A methionine sits in a loop of the DUF2141 domain-containing protein from Nostocales, offering a flexible, greasy side chain to anything that docks there. That protein is our target, and the binder is a helical minibinder of 82 residues.

Target sequence: MIKQVTVSMMLLATVGNLAWSSSAKANFQGKLTVNIDGLNNQKGQVCINLFASSQGFPSDRQRVFKQQCTKISEIPLQVSFENLPAGSYAVAVIHDENSDRTLNRNSLSMPTEGFGFSRNPEVRTKAPKFSETAFLVAGPNTNIQIQMTYL

Starting binder: HLSLAEQRDRIAARKRRIYRRKAEEALGAGPDDPRVRELMARLDEVLRGFLQSPADGQADLDFDVWFLKQRAYRAIRDYLAQ

The two are predicted to dock like this:
């Protein structure tokens, strides 16, 4: 009668299937394509910072999940991140013009930078929250559009 | 340690001194010049926006300081271009 617990072993096989299903999600690989609109020139470089959580968003370099910095070969600019696990992500973009034209005699050396965020939140005086910028990667291809802002 | 509001107040005071020096350099003028005073009034409005921190304290201070610089430099350039 106590050995009737062996019927419970067949239920463990069902649990094994649930564990396998969780393992299958861990192997997902998505591609994110970022379309960057509103670049006002091709000088300097654009850095695209991909965050996989709210930790350190948007400015902490040590918390960036993936980064790409590139020269601006064309406008609009398109950048892709491959092999992304399914999850919630946010993107911050900086256009660092790093130009020496501020050295001409008619103006001060006071450069400004272009910026953008996924989901294009309004940025008035402070950083957007991760929750305002976050989007889901859940399929094989995810496309987002970011509108650059220049002050 | 200081609160976020206290940190913003200290940063704003330091940045105001920096931006005053830049305004005087840009205009080639001293602190009593009417143009310096007018530009500083515009820069003080920018600093006021920076001091309006979020209520929950979840702000990214490094970004907000960077963004303050962008707005301040734009204000100076716009003033010089008029």
């Amino acid at each position: 009668m106590i050995k009737q617990v062996t019927v419970s072993m067949m239920l463990l096989a069902t649990v094994g299937n649930l564990a396998w299903s969780s393992s299958a999600k861990a192997n997902f690989q998505g591609k994110l394509t970022v379309n960057i609109d509103g670049l006002n020139n091709q000088k300097g470089q654009v850095c695209i910072n991909l965050f996989a959580s709210s930790q350190g968003f948007p400015s902490d370099r040590q918390r960036v999940f993936k980064q790409q910095c590139t020269k601006i070969s064309e406008i609009p600019l398109q950048v892709s991140f491959e092999n992304l696990p399914a999850g919630s992500y946010a993107v911050a973009v900086i256009h660092d013009e790093n130009s020496d034209r501020t050295l001409n005699r008619n103006s001060l050396s006071m450069p400004t930078e272009g910026f953008g965020f996924s989901r294009n939140p309004e940025v008035r005086t402070k950083a957007p929250k991760f929750s305002e910028t976050a989007f889901l990667v859940a399929g094989p291809n995810t496309n987002i559009q970011i509108q650059m802002t220049y002050l | 340690h200081l609160s976020l509001a206290e940190q913003r107040d200290r940063i704003a005071a330091r940045k105001r001194r920096i931006y005053r020096r830049k305004a005087e350099e840009a205009l080639g003028a001293g602190p009593d010049d009417p143009r310096v005073r007018e530009l500083m009034a515009r820069l003080d409005e920018v600093l006021r926006g920076f001091l309006q921190s979020p209520a929950d304290g979840q702000a990214d201070l490094d970004f907000d300081v960077w963004f303050l610089k962008q707005r301040a430099y734009r204000a100076i350039r716009d003033y010089l271009a008029q």

Every structure and every change in binding described here is computed, with nothing measured at the bench.

The methionine is the target's M110, and the binder initially meets it with K22, Y73 and I76. Further along the binder's third helix, F63, W66 and F67 lie against a patch that includes the target's I94, F115, F117 and V123. Each design is made from the best one so far, the parent sequence, and is compared with it.

The first design is R74Y, replacing an arginine on helix 3 that rests against the target's terminal residue, L151. Upon this mutation, the complex is predicted to form less readily. The variant has no reliable docked structure, so we can only infer that a rigid ring suits this spot less well than a long, flexible, positively charged chain.

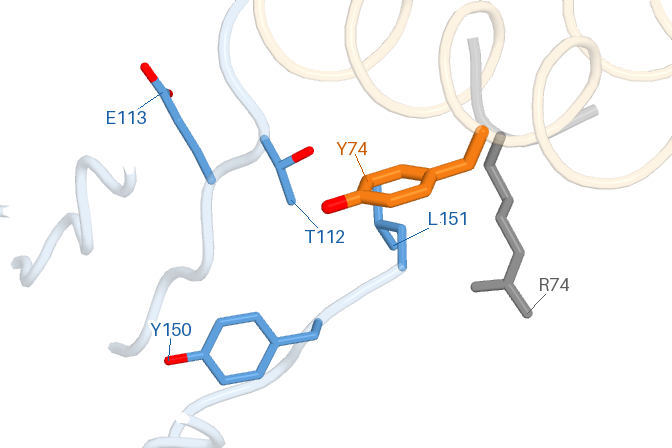
R74Y, with the old side chain in gray, the new one in orange, and target residues T112, E113, Y150 and L151 in blue. Dashes in these pictures mark polar contacts in a single prediction; only those that persist from model to model count as bonds in the text.

D62H/Q70T/R77N changes polar residues along helix 3. D62 grazes the target's S59, Q70 hydrogen-bonds to the backbone of its E113, and R77 hydrogen-bonds to its T112. Engineered into the parent sequence, these mutations greatly loosen predicted binding. The new contacts are uncertain, though threonine and asparagine may be too short to reach the old partners.

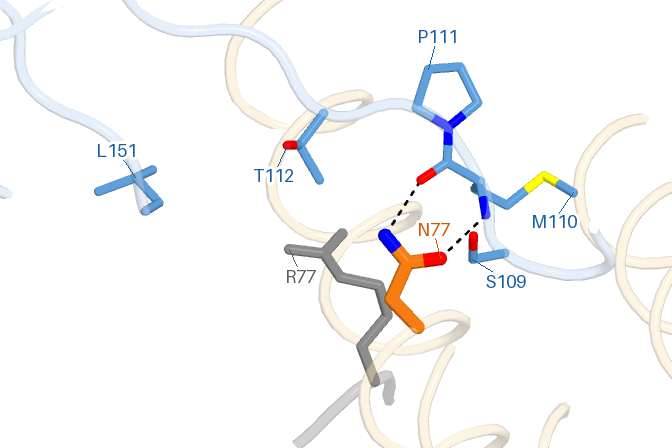
R77N beside the target's M110, P111, T112 and L151.

D56N removes the charge from a binder loop residue that forms a salt bridge with the target's K129. Evaluated for its effect on modelled binding, it gets an unfavorable call. No dependable pose emerges, but asparagine is so close to aspartate in size that the missing charge is the likely cause.

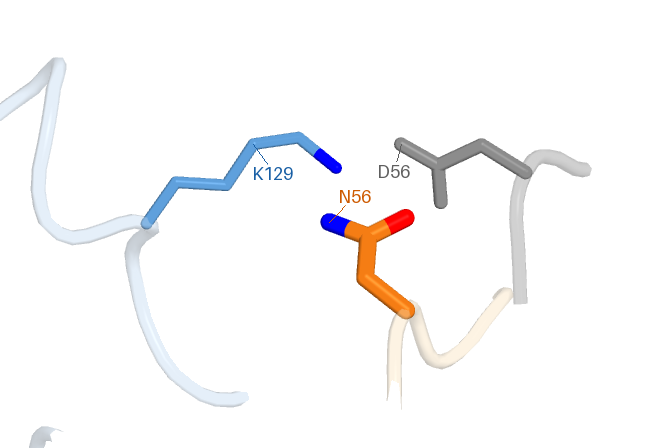
D56N, laid onto the earlier design's pose, with the target's K129.

In D62L/D64A/R71K, the most engaged of the old residues is D64, which lies against the target's K126 and hydrogen-bonds to the backbone of A127. D62 only brushes the target's S59, as R71 does its R124, T125 and L151. With these mutations, the complex is expected to form far less readily. Its geometry is unresolved. Alanine cannot make the side-chain hydrogen bond of D64, which is a plausible cost, though the other mutations may contribute.

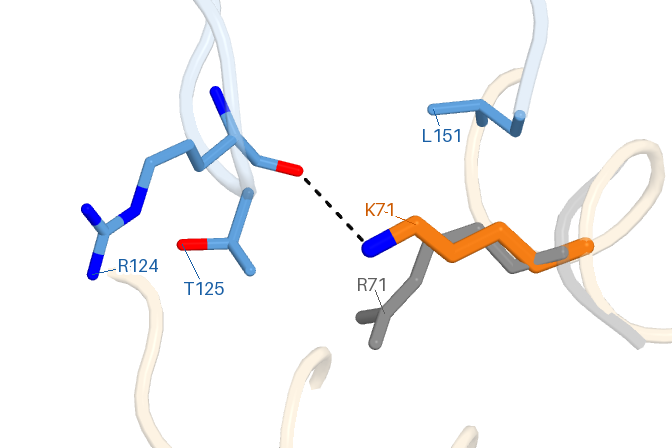
R71K near the target's R124, T125 and L151.

K22R/F63K/Y73L alters two regions. K22, on helix 1, and Y73 both touch the target's M110, while F63 nestles among its P58, F117, V123, K126 and A127. Built into the parent sequence, the trio sharply weakens computed binding. The binder cannot be placed with confidence. Putting a charged lysine into the largely nonpolar surroundings of F63 is the main suspect, but this design does not isolate it.

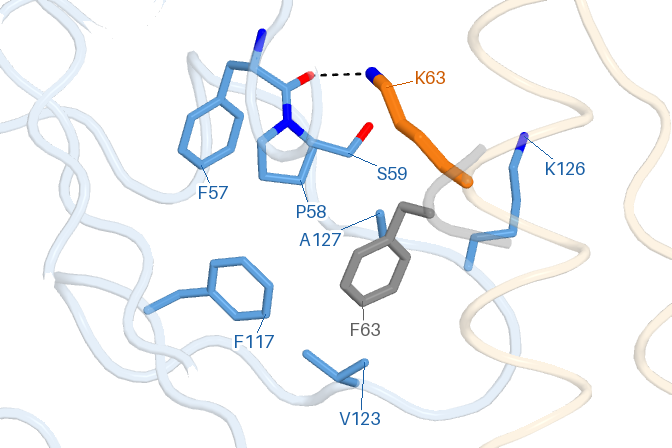
F63K among the target's P58, F117, V123, K126 and A127.

Y73M changes only the tyrosine that leans on the target's M110. Judged on predicted binding, the call is favorable, and this becomes the parent sequence. M73 keeps the contact, perhaps because a flexible side chain fits against another methionine more easily than a ring does. Contacts also shift far away: the binder's S53 and P54 engage the target's K126, and A59 meets its G56, while D60 gives up its packing on P58 and its hydrogen bonds to S59.

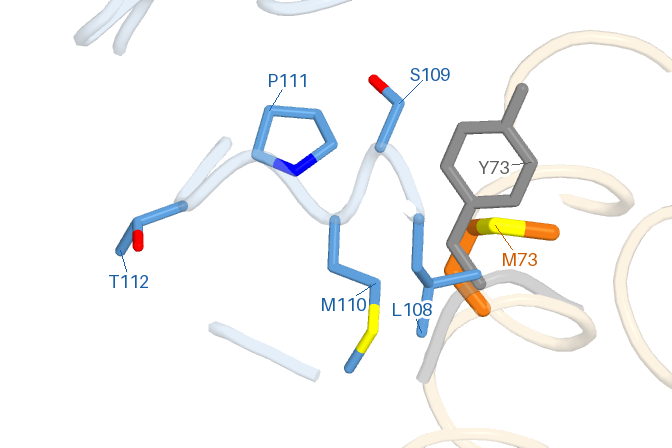
Y73M against the target loop from L108 to T112, including M110.

D64E/R74L/R77V lengthens the aspartate beside the target's K126 and A127 and replaces two arginines. In the parent sequence, R74 rests on the target's L151 and R77 hydrogen-bonds to that residue's backbone. Upon these mutations, the complex is predicted to form much less readily. There is no trustworthy structure to inspect. Lost polar contact with the target's chain end could be responsible, as could a glutamate too long for position 64.

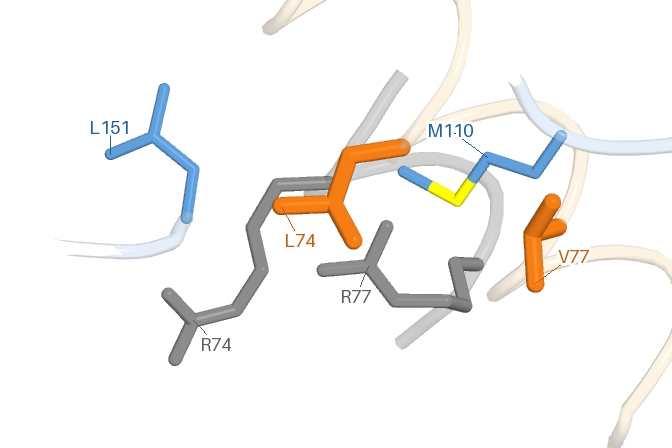
R77V and R74L with the target's M110 and L151.

G49Y/Q70D/M73T involves a helix 2 glycine that skims the target's T125, a glutamine now only lightly touching its P111, E113 and L151, and the methionine on M110. Introduced into the parent sequence, the mutations loosen modelled binding considerably. With no settled pose, the reasons are guesses: aspartate may repel the target's E113, or tyrosine may not fit where glycine did.

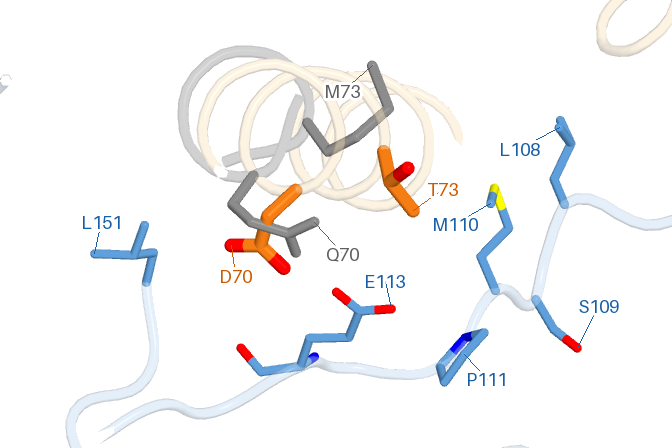
Q70D and M73T near the target's M110, P111, E113 and L151.

D64Y puts an aromatic ring in place of the aspartate that contacts the target's K126 and the backbone of A127. The call on its predicted binding is strongly unfavorable. The variant finds no convincing position on the target, but as a lone mutation it shows that this position is sensitive. Tyrosine is probably too bulky to preserve the close approach to the target's backbone.

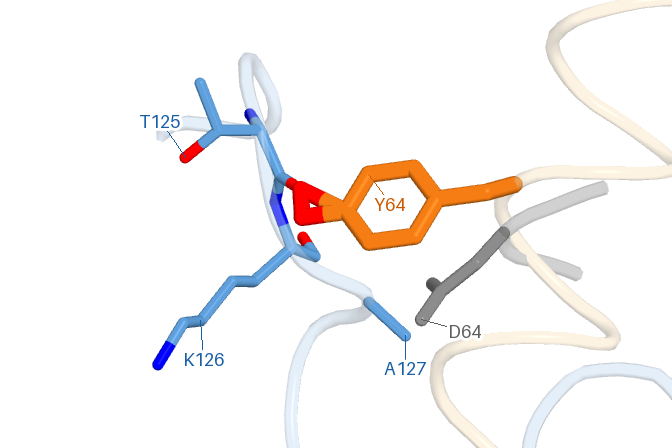
D64Y beside the target's T125, K126 and A127.

Q70Y enlarges the glutamine lying just within reach of the target's P111, E113 and L151. With this mutation, the complex is expected to form far less readily. Its contacts cannot be assigned reliably, and the light touches of the old residue do not explain so large an effect. There may simply be no room for a ring.

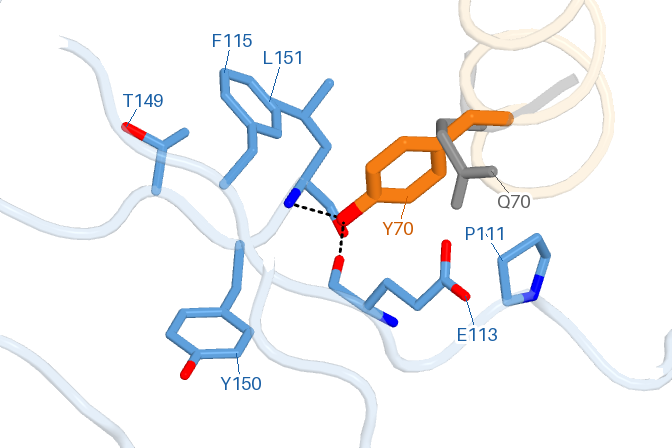
Q70Y among the target's P111, E113, F115 and L151.

D60E adds a methylene to a helix 3 aspartate that now only grazes the target's F57, P58 and A127. Engineered into the parent sequence, it greatly tightens predicted binding and is carried forward. E60 settles against the target's A127, and the binder's R71 gains contact with T125. Since the charge is unchanged, extra reach is the likely benefit.

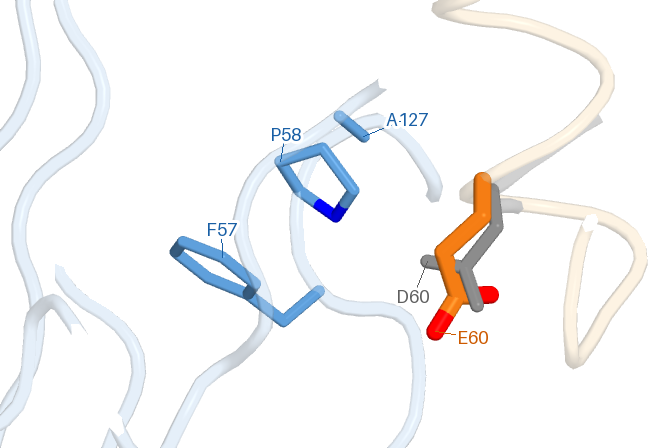
D60E with the target's F57, P58 and A127.

F67Y/Q70I/R74M runs along one face of helix 3. F67 sits among the target's F115, V123, R124, T125 and L151, Q70 brushes its T112, E113 and L151, and R74 lies on L151. Evaluated for computed binding, the set is strongly unfavorable. Yet Y67 keeps its neighbors and adds hydrogen bonds to the backbone of V123 and R124, while I70 and M74 both touch L151. The binder's R77 does lose its bond to the L151 backbone. These contacts explain little, although burying a hydroxyl may cost more than its new bonds repay.

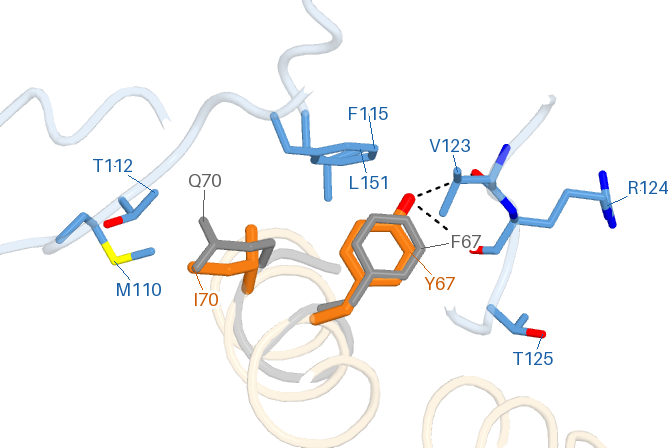
F67Y and Q70I with the target's F115, V123, R124, T125 and L151.

S53D/D56T/R74M moves a negative charge along the binder's loop and replaces the arginine on the target's L151. S53 hydrogen-bonds to the target's T125 and touches K126, while D56 pairs with K129. Upon these mutations, the complex is predicted to form less readily. D53 makes a backbone hydrogen bond with K126, T56 hardly reaches K129, and M74 stays on L151. The binder's E60 takes up a salt bridge with K129, but R77 again loses its bond to L151. That loss accompanies both designs containing R74M, hinting that R74 helps position R77.

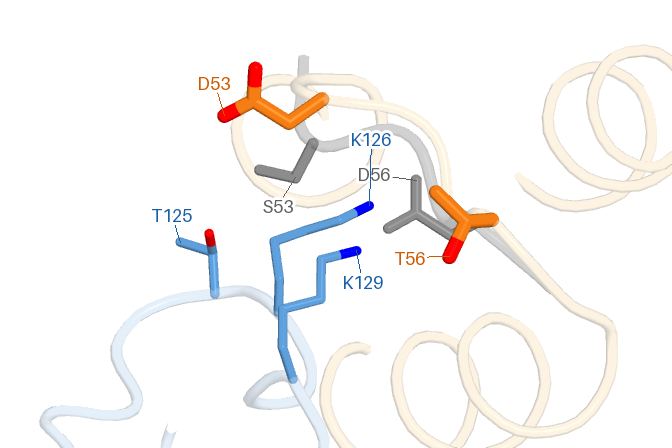
S53D and D56T beside the target's T125, K126 and K129.

In P54D/A59S/F67L, the old proline makes a backbone hydrogen bond with the target's K126, the alanine contacts its G56 and S59, and the phenylalanine covers the patch around F115. Placed in the parent sequence, the mutations roughly preserve modelled binding and are not kept. D54 forms salt bridges with the target's K126 and K129, and the new serine bonds to the backbone of its G56 and F57. L67 reaches the target's K126 but leaves R124 and L151, while the binder's S53 loses its contacts and F63 lets go of V123. The gains and losses may cancel.

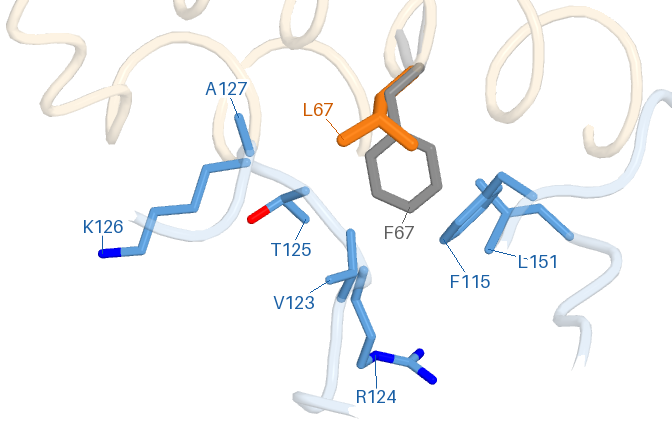
F67L among the target's F115, V123, T125, K126 and L151.

G57S/D64N/M73A changes a loop glycine with no steady target contact, the aspartate at the target's K126 and A127, and the methionine on M110. Assessed for predicted binding, the call is favorable, and all three mutations enter the parent sequence. S57 just touches the target's F57, N64 retains the aspartate's contacts, and A73 still meets M110. Elsewhere, the binder's E60 gains a salt bridge with K129, and S53 packs against T125 as R71 leaves it. A smaller residue at 73 may let the helix settle differently, but no single mutation can take the credit.

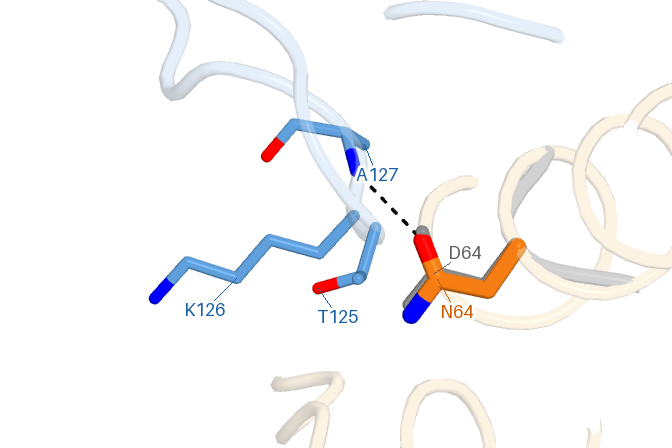
D64N with the target's T125, K126 and A127.

E25N/F63Q/F67Y alters a helix 1 glutamate with no lasting target contact, along with the phenylalanines that cover the target's F115, F117 and V123. With these mutations, the complex is expected to form far less readily. No credible docked arrangement results. The likeliest reading is that added polarity at 63 and 67 suits this greasy patch poorly.

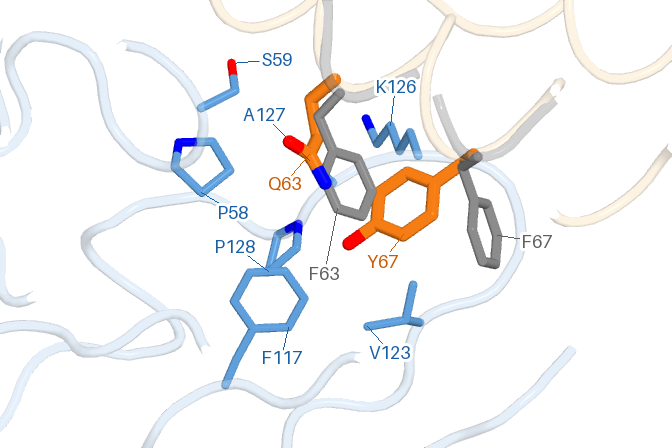
F67Y and F63Q near the target's P58, F117, V123, K126 and A127.

The best design overall carries G57S/D60E/D64N/Y73A relative to the start. Its predicted binding is far better than that of the starting binder, and its interface is modelled with confidence.

Final binder: HLSLAEQRDRIAARKRRIYRRKAEEALGAGPDDPRVRELMARLDEVLRGFLQSPADSQAELDFNVWFLKQRAARAIRDYLAQ

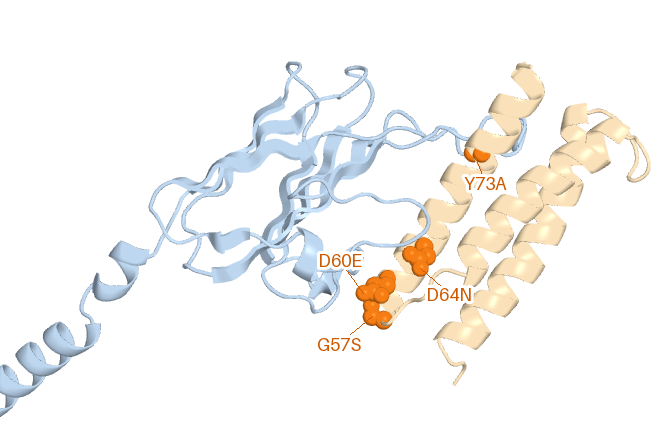
The whole final complex, with the target in pale blue, the binder in pale orange, and side chains that differ from the start as orange spheres.

The predictions favor a binder that lays a hydrophobic helix face across the target's F115, F117 and V123. In the best design, F63, W66 and F67 supply it, although W66 is never varied. Leucine at 67 is tolerated in one combination, whereas every design with a more polar residue at 63 or 67 fares much worse, always alongside other mutations. Facing the target's M110, position 73 does better with methionine than tyrosine and also accommodates alanine. Leucine and threonine appear there only in poorly ranked combinations, so their own effects remain unknown.

Around that core, the predictions favor acidic residues near the target's K129, with aspartate at binder position 56 and the longer glutamate at 60. Position 64 suits a short hydrogen-bond acceptor, aspartate or asparagine, facing the backbone of the target's A127. Near the target's T112, E113 and L151, no design that replaces the binder's Q70, R74 or R77 comes out ahead. The clearest things to avoid are tyrosine at 64, 70 or 74 and removing the charge at 56, since each lowers predicted binding on its own.